# An antibody Fv against a protocatechuate 3,4-dioxygenase beta subunit

The site on the Tropicimonas protocatechuate 3,4-dioxygenase beta subunit posed a problem of mixed chemistry. A binder had to cover loops rich in nonpolar side chains and glycine while accommodating the arginines and glutamates around them. Gains, losses and ties in binding were all judged by computation, and the structures were likewise computed rather than measured.

Target sequence: MSGTRVDRGRRRLALGAPALLLGATVSGPVSALTTTPKQSEGPFYPRNIPSDSDADLTVFNNKRAPGEVIEMVGRLFTTKGQLLPGGRIEIWHCDVNGVYAHVGRNTPPGFQGFGAVRTDSSGAYRFRTTLPGIYPGRTRHIHVKVRGANGAALTTQMYFPGEPGNERDGLLRRARNPAALIARNEPGPPPRYVFDIVLG

Starting Fv: VH: EVKLVESGGGLVQPGGSLRLSCATSGFDFSEYYMAWVRQPPGKALEWLAFIMTKDYDGTTDYSASVKGRFTISRDNSQSILYLQMNTLRAEDSATYYCARFNYDLGALDYWGQGTLVTVSA VL: QVLMTQTPLSLPVSLGDQASISCRSSQSLPYGKGNGHLEWYLQKPGQSPKLLIYKVSNRASGVPDRFSGSGSGTDFTLKISRVEAEDLGVYYCFQALLMPFTFGGGTKLEIK

This is the structural model for those sequences.
């Protein structure tokens, strides 16, 4: 089974090395996980899904996107902590200059701007993309749309840690739990941003 | 033709309130971010407030000079931008402009002619 | 907040002169990587401001090619190759990338 998804959660555990690329926390009976907060879709979700919609947004039409390469990774959960394989995770975001590919006319060649994956057998997903630029009114972010194989759906946004704009972004500040929308950074080339997702 | 027309300015005492309106026409108002900018007589322009579209829940931001006292809002059905000004001070005396923000340009591409607010005892 | 410093505050010229106006920001525009973001406006006597230049170097519709913008990082310049009477007024730089948005203090272009 192949699939990809975006992820959220409070805590991660590494399982044993031979069985595991991902960690999970197991609490006693019932850590009900809190659902990932909803956020507005915004105006830039593609009207038509691009034919090149794979999980690598850094290459489009045989050209490479400018900007800093990053990874976005995580797992998809239910509120009961069950991993959700086979879910669909879509992301879209602006290029290094704050311009959305399928809406803006100045998007550089090679910027895909939208990607989709299904979560694998361990509920995990991975995207390779560029670090979004900033545009007026918003801190740095990636838009996320999720549909679980169980039929649950979520539209939200992932935010980046350490951004000065996080203190001024009205959508983030008004979220029910803003900290749940801020990815955890794992340094390295490329930097990796961990975003676990809890569907309700 | 894009038009923005401010109204509601006038003379007011310190501590008072005014509501400014900006009537717009010639473009799809609901698709644009909007702003208020003021200019005290003989002084520089000062950005005051910004309001995003419905797709961003009408999110707003304010300069520190007016935050907590002024409220920007919009009525998309009537294509009108508002500025509610409370607890007015003498330093709020200025010409007030509404302006359209063009996302593709990253700029305030059309401005109204302004409305004068005078705050004096 | 991004501070925008314009120089000079007043620029007396004769018609036909070249004029050059500087704007310096307290932070790089853009924040991080990417193309520059800075706008220029002209406010003629008794009028509302009008957009001249957006994104550092792009002329707005109807703006004559004697106007040019340049710069990057924190240092930006507006040049007028040959000043005409209609160019007189106050020029403002502006950044609308990092909240709160901020104007420079203005440069008055006037006849000697």
């Amino acid at each position: 089974m192949s699939g990809t998804r975006v992820d959220r959660g409070r805590r991660r555990l590494a399982l044993g090395a031979p069985a595991l690329l991902l960690g999970a926390t197991v609490s006693g009976p019932v850590s009900a996980l809190t659902t990932t907060p909803k956020q507005s879709e915004g105006p830039f979700y593609p009207r038509n899904i691009p034919s090149d919609s794979d999980a690598d947004l850094t290459v489009f039409n045989n050209k490479r996107a400018p900007g800093e390469v990053i990874e976005m990774v995580g797992r998809l959960f239910t509120t009961k902590g069950q991993l959700l394989p086979g879910g669909r995770i879509e992301i879209w975001h602006c290029d290094v200059n704050g311009v959305y590919a399928h809406v803006g006319r100045n998007t550089p060649p090679g910027f895909q701007g939208f990607g989709a994956v299904r979560t694998d057998s361990s509920g995990a997903y991975r995207f390779r993309t560029t670090l979004p630029g900033i545009y007026p009114g918003r801190t740095r972010h990636i838009h996320v749309k999720v549909r679980g194989a169980n039929g649950a759906a979520l539209t939200t946004q992932m935010y980046f840690p350490g951004e000065p704009g996080n203190e001024r972004d009205g959508l983030l500040r008004r979220a029910r739990n803003p900290a749940a929308l801020i990815a955890r950074n794992e340094p390295g080339p490329p930097p990796r941003y961990v975003f676990d997702i809890v569907l309700g | 033709e894009v038009k923005l027309v401010e109204s509601g300015g006038g003379l007011v005492q310190p501590g008072g309130s005014l509501r400014l309106s900006c009537a717009t026409s010639g473009f799809d108002f609901s698709e644009y971010y909007m702003a208020w900018v003021r200019q005290p007589p003989g002084k520089a322009l000062e950005w005051l407030a910004f309001i995003m579209t419905k797709d961003y829940d009408g999110t707003t931001d304010y300069s520190a000079s007016v935050k907590g006292r002024f409220t920007i809002s919009r009525d998309n059905s009537q294509s009108i931008l508002y500025l509610q000004m409370n607890t007015l001070r003498a330093e709020d005396s200025a010409t007030y402009y509404c302006a359209r923000f063009n996302y593709d340009l990253g700029a305030l591409d059309y401005w109204g002619q302004g409305t004068l607010v005078t705050v004096s005892a | 907040q991004v501070l925008m410093t314009q120089t000079p505050l007043s620029l007396p010229v004769s018609l036909g002169d070249q004029a050059s106006i500087s704007c310096r920001s307290s932070q790089s525009l853009p924040y991080g990587k990417g193309n520059g973001h800075l706008e220029w406006y002209l406010q003629k006597p008794g009028q509302s401001p009008k957009l001249l230049i957006y994104k550092v170097s792009n002329r707005a519709s109807g703006v004559p090619d004697r106007f040019s913008g340049s710069g990057s990082g924190t240092d930006f310049t507006l040049k007028i190759s040959r000043v005409e009477a209609e160019d007189l007024g106050v020029y403002y730089c502006f950044q609308a990338l990092l909240m709160p948005f901020t104007f420079g203090g203005g440069t008055k272009l006037e006849i000697k």

Residues were numbered sequentially along each chain. In the starting model, both antibody chains converged on target Ile134 to Arg138. Heavy-chain CDR-H2 also reached target Ser40 to Pro43, and framework Asp61 formed a salt bridge with target Arg168. Each step was built on, and compared with, the best design so far, the incumbent.

## 1. Heavy-chain Phe101Leu + Tyr103Pro + Asp104Glu

By the model's reckoning, the heavy-chain Phe101Leu + Tyr103Pro + Asp104Glu variant was a weaker binder than the incumbent. Within CDR-H3, Tyr103 had rested against target Phe44 and Tyr135 and hydrogen-bonded to the target Gly98 backbone, whereas proline made no lasting contact. Leu101 still met target Pro136, and Glu104 only grazed target Val103 and Arg105. Losing the tyrosine's ring and hydroxyl was the likeliest cause, though it was not isolated.

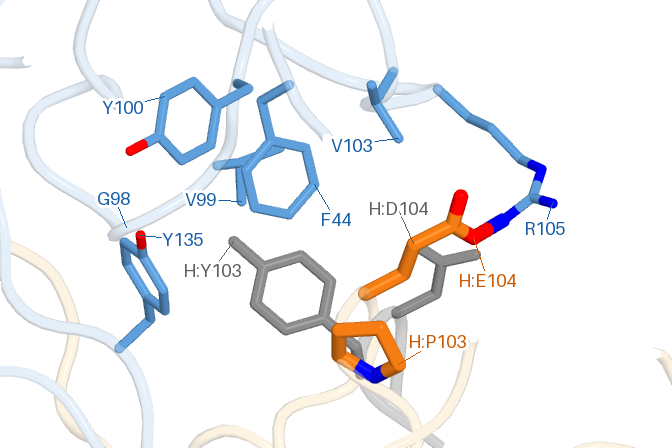
Heavy-chain Tyr103Pro + Asp104Glu near target Phe44, Gly98, Arg105 and Tyr135, with old side chains gray, new ones orange and target residues blue. These views use one predicted model apiece and draw its polar contacts as dashes; the text goes by what most predictions agree on, which may be fewer bonds.

## 2. Heavy-chain Asp57Lys + light-chain Leu97Arg

Checked in silico, heavy-chain Asp57Lys + light-chain Leu97Arg looked like a large downgrade, and no reliable bound arrangement emerged. Leu97 in CDR-L3 had covered target Ile134 and Tyr135, a surface probably ill-suited to a charge. Asp57 in CDR-H2 had lain at the edge of target Arg174, which could repel a lysine. Either replacement might have been responsible.

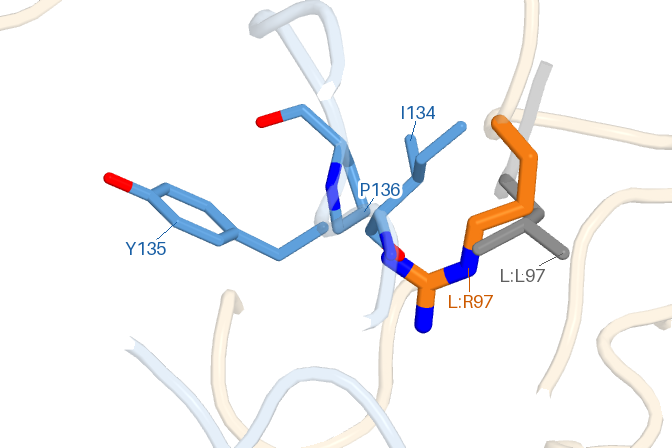
Light-chain Leu97Arg beside target Ile134, Tyr135 and Pro136.

## 3. Heavy-chain Asp55Leu

Once heavy-chain Asp55Leu was made, the predicted interaction was undermined. This CDR-H2 position kept its backbone hydrogen bond to target Ser40 and its contact with Gly42 and Pro43, and added a main-chain bond to Gly42. Farther away, contacts shifted both ways, with light-chain Asn35 losing its bond to target Asn97. The local contacts did not explain the decline.

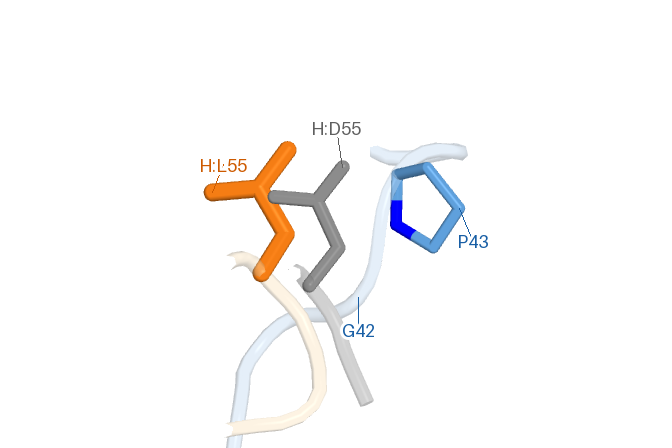
Heavy-chain Asp55Leu beside target Gly42 and Pro43.

## 4. Light-chain Asn35Thr

With light-chain Asn35Thr, the Fv was expected to bind about as before. Both residues lay against target Asn97 and bonded to it through the CDR-L1 backbone. Threonine added a side-chain hydrogen bond without evident benefit, suggesting that side-chain polarity mattered little here. The starting design remained the incumbent.

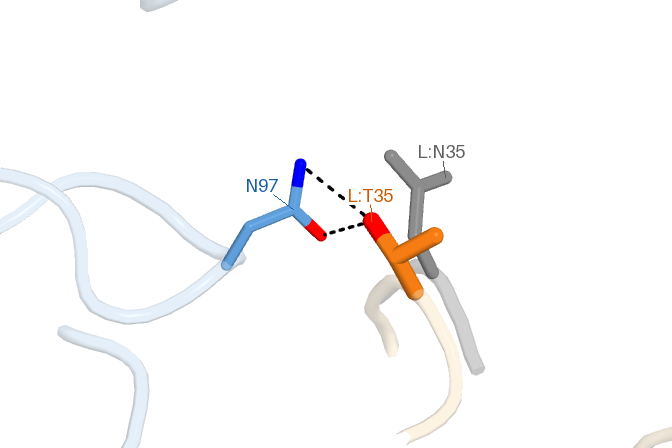
Light-chain Asn35Thr beside target Asn97.

## 5. Heavy-chain Gly58Ser + light-chain Gly32Arg + Asn35Ala

The variant with heavy-chain Gly58Ser + light-chain Gly32Arg + Asn35Ala was, by the model's reckoning, a stronger binder, and became the incumbent. In CDR-L1, Gly32 had made no lasting contact. Arginine reached target Glu68 and Glu163, forming salt bridges, and lay along Leu131, although it also approached the like charge of Arg140.

Ala35 preserved the contacts with target Asn97, and Ser58 in CDR-H2, like the glycine before it, stayed off the target. Heavy-chain Tyr56 gained hydrogen bonds to target Arg138 and His143. The new charge pairing was the most plausible source of the gain, but was not tested alone.

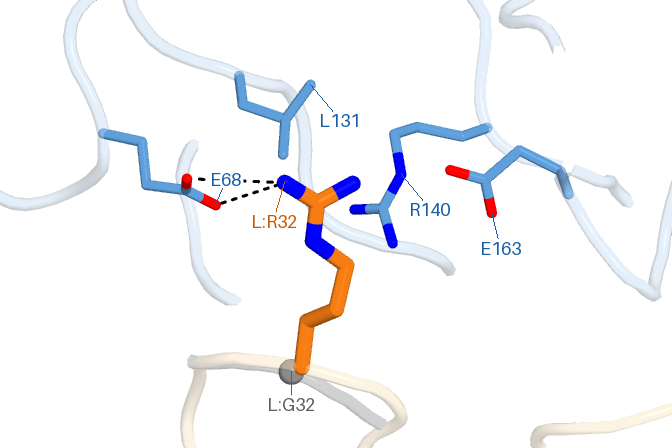
Light-chain Gly32Arg among target Glu68, Leu131, Arg140 and Glu163.

## 6. Heavy-chain Tyr56Phe + Thr59Trp + light-chain Gly34Ser

Heavy-chain Tyr56Phe + Thr59Trp + light-chain Gly34Ser looked like a wash in silico, and was not retained. In CDR-H2, Phe56 lacked the tyrosine's hydrogen bonds to target Tyr135, Arg138 and His143, but its ring stayed against Pro43, Arg138 and Leu171. Trp59 leaned on target Arg174, to which threonine had hydrogen-bonded.

Ser34 in CDR-L1 bonded to target Arg140, where glycine had only brushed Val96 and Asn97, and heavy-chain Asp57 gained a salt bridge with target Arg174. Gains and losses may have cancelled.

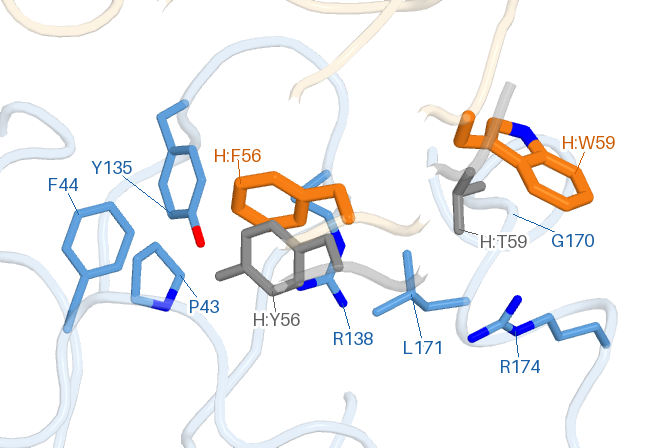
Heavy-chain Tyr56Phe + Thr59Trp near target Pro43, Tyr135, Arg138, Leu171 and Arg174.

## 7. Heavy-chain Asp55Gly + Asp104Val

Once heavy-chain Asp55Gly + Asp104Val were made, the modelled interaction was strengthened, and both were carried forward. Gly55 kept only the main-chain hydrogen bond to target Gly42. Given the result with leucine, this position may have favored compactness or backbone freedom over a greasy side chain. Val104 met target Val99, a nonpolar pairing that replaced the aspartate's contact with Arg105.

Heavy-chain Tyr103 now bonded to the backbone of target Tyr100 instead of Gly98, and light-chain Arg32 traded its bridge with target Glu163 for a hydrogen bond to Tyr193. The two replacements' contributions could not be separated.

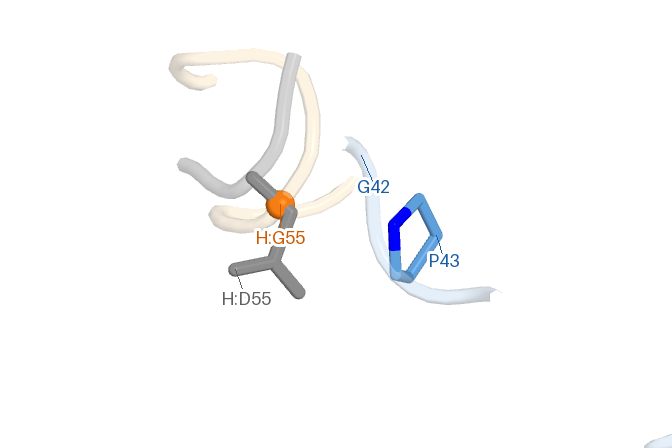
Heavy-chain Asp55Gly beside target Gly42 and Pro43.

## 8. Light-chain Tyr31Ile + Ala96Ser

Carrying light-chain Tyr31Ile + Ala96Ser, the Fv was predicted to bind more loosely. Tyr31 in CDR-L1 had spanned target Ile134, Glu163 and Pro164, a contact that the shorter isoleucine did not sustain. Ser96 in CDR-L3 merely skimmed target Pro136, against which alanine had sat. Neighboring light-chain Arg32 also lost target Leu131 and Tyr193. Both replacements reduced nonpolar contact, so both may have contributed.

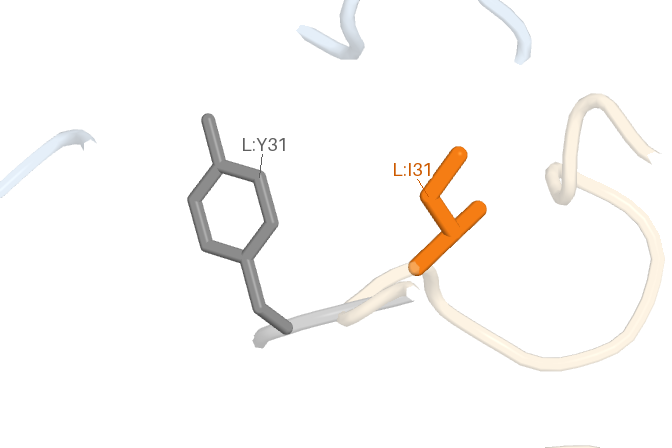
Light-chain Tyr31Ile, with the old binder laid onto the new pose and no target residue close enough to draw.

## 9. Heavy-chain Tyr103Asn + light-chain Tyr31Arg

The heavy-chain Tyr103Asn + light-chain Tyr31Arg variant was computed to be a far weaker binder, with no dependable placement on the target. Tyr103 had contacted target Phe44, Tyr100, Val103 and Tyr135, while Tyr31 had covered target Ile134 and Pro164. Neither polar replacement offered an aromatic face. Together with steps 1 and 8, this suggested that the rings mattered, although neither was removed alone.

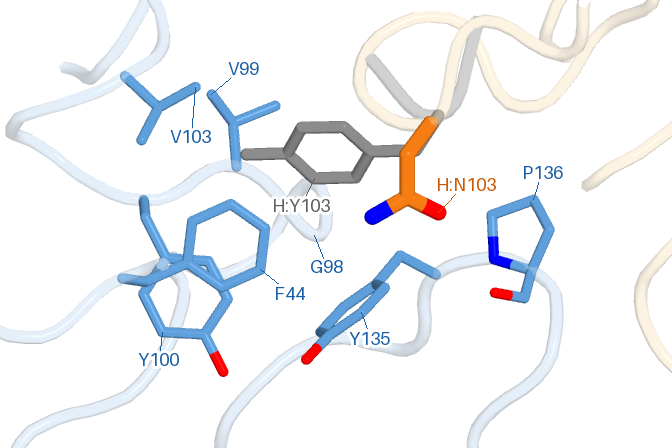
Heavy-chain Tyr103Asn laid onto the earlier design's pose, near target Phe44, Tyr100, Val103 and Tyr135.

## 10. Heavy-chain Gly106Asn + light-chain Gly34Ser

Evaluated in silico, heavy-chain Gly106Asn + light-chain Gly34Ser appeared to be a severe downgrade. Asn106 in CDR-H3 pressed against target Pro136, which glycine had only grazed. Ser34 made glancing contact with target Val96, Gly133 and Arg140, without the hydrogen bond of step 6. Because serine had been tolerated in that combination, suspicion fell on a polar amide crowding the proline, but the contacts did not account for so large a loss.

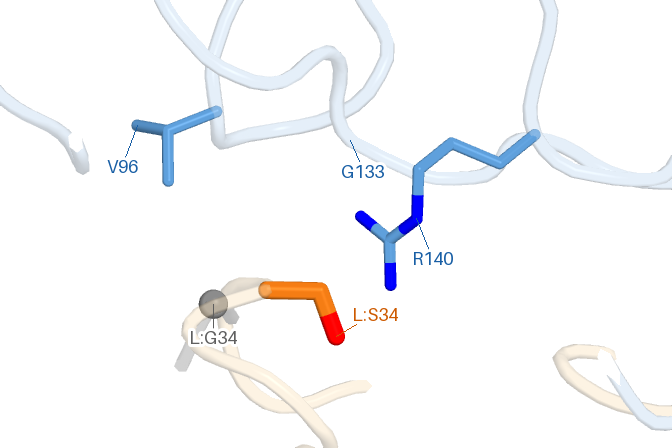
Light-chain Gly34Ser near target Val96, Gly133 and Arg140.

## 11. Light-chain Ala96Gly

After light-chain Ala96Gly, the predicted interaction was weakened. Without its methyl group, the position retained only faint contact with target Pro136. Light-chain His37 also lost a hydrogen bond to the target Ile134 backbone, and light-chain Arg32 left target Leu131. The methyl probably filled a small space or steadied CDR-L3.

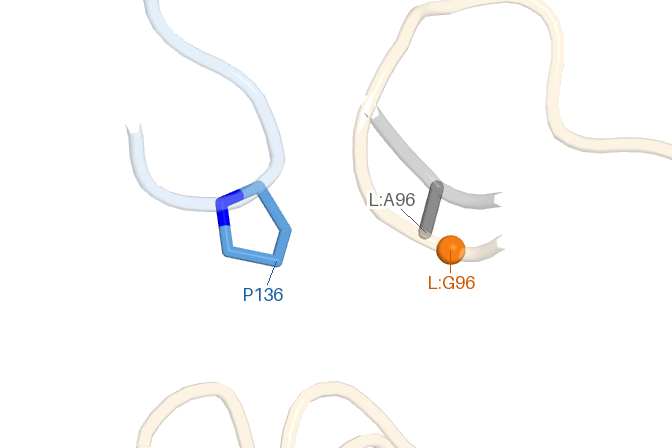
Light-chain Ala96Gly beside target Pro136.

## 12. Light-chain Gly34Leu + Ala96Trp + Pro100Gln

With light-chain Gly34Leu + Ala96Trp + Pro100Gln, the Fv was expected to hold the target less tightly. Trp96 spread across target Ile134, Tyr135 and Pro136, Leu34 reached Ile134, and Gln100 in CDR-L3 kept the proline's contact with Arg168. However, light-chain His37 lost its bond to target Ile134, and heavy-chain Tyr62 its bond to target Arg168. The added bulk may have displaced a fit that already worked.

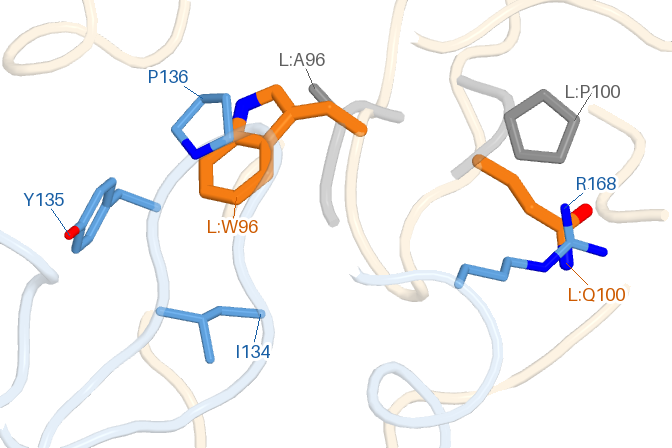
Light-chain Ala96Trp + Pro100Gln near target Ile134, Tyr135, Pro136 and Arg168.

## 13. Light-chain Gly34Arg

The model rated the light-chain Gly34Arg variant a weaker binder than the incumbent. Arginine made fuller contact with target Val96 but, unlike Arg32, found no acidic partner. Light-chain Tyr31 lost target Pro164, and Ala35 lost target Asn97. As perhaps with leucine, a large side chain here seemed to disturb CDR-L1.

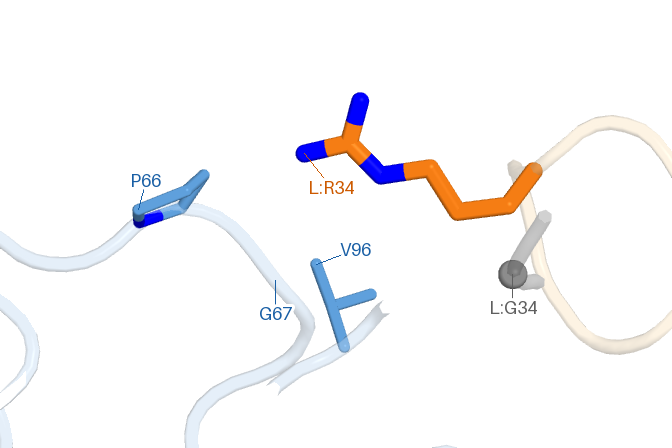
Light-chain Gly34Arg near target Pro66, Gly67 and Val96.

## 14. Heavy-chain Phe101Leu

Checked in silico, heavy-chain Phe101Leu looked like an upgrade, and was adopted. Both side chains lay against target Pro136, and the only other difference was that heavy-chain Tyr56 no longer nestled against target Tyr135. The contacts thus did not explain the gain, though leucine may have fitted the proline more comfortably. The result suggested that the loss in step 1, on an earlier background, came from the accompanying replacements.

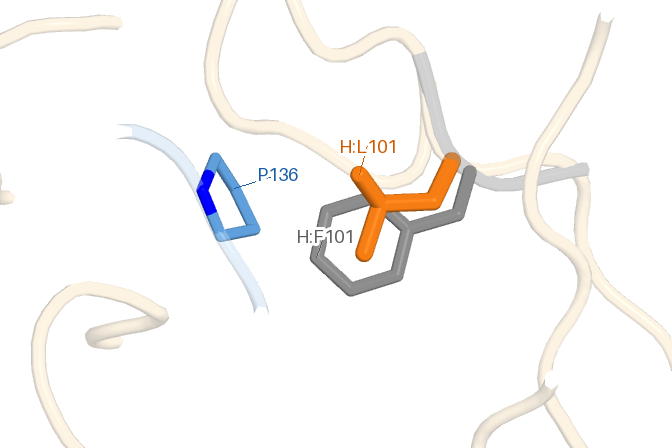
Heavy-chain Phe101Leu beside target Pro136.

## The final design and what the target wants

The best design combined heavy-chain Asp55Gly + Gly58Ser + Phe101Leu + Asp104Val with light-chain Gly32Arg + Asn35Ala. It was predicted to bind far better than the start, through a confidently modelled interface.

Final Fv: VH: EVKLVESGGGLVQPGGSLRLSCATSGFDFSEYYMAWVRQPPGKALEWLAFIMTKGYDSTTDYSASVKGRFTISRDNSQSILYLQMNTLRAEDSATYYCARLNYVLGALDYWGQGTLVTVSA VL: QVLMTQTPLSLPVSLGDQASISCRSSQSLPYRKGAGHLEWYLQKPGQSPKLLIYKVSNRASGVPDRFSGSGSGTDFTLKISRVEAEDLGVYYCFQALLMPFTFGGGTKLEIK

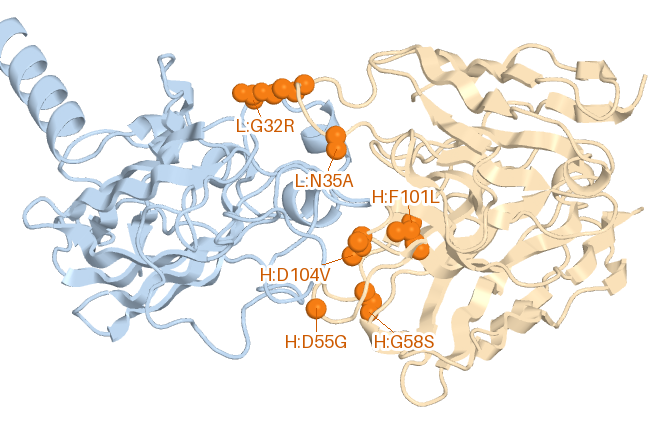
The final complex, with the target pale blue, the binder pale orange and side chains that differ from the start as orange spheres.

The predictions favored closely fitted nonpolar side chains around target Ile134 to Pro136: leucine at heavy-chain 101 and light-chain 97, and alanine at light-chain 96. Designs fared best with tyrosines at heavy-chain 103 and light-chain 31, and heavy-chain Val104 added contact with target Val99. Heavy-chain 56 held an aromatic ring against target Pro43 and Arg138, with its hydroxyl dispensable in one combination.

Charges were favored where they had partners, as with light-chain Arg32 at target Glu68, and heavy-chain Asp57 and Asp61 at target Arg174 and Arg168. Glycine was preferred at heavy-chain 55 and 106 and light-chain 34, while light-chain 35 accepted several small residues. Though often on the evidence of combined replacements, the predictions argued against removing the tyrosine rings, placing charge on the nonpolar center, or adding bulk merely to touch more of the target.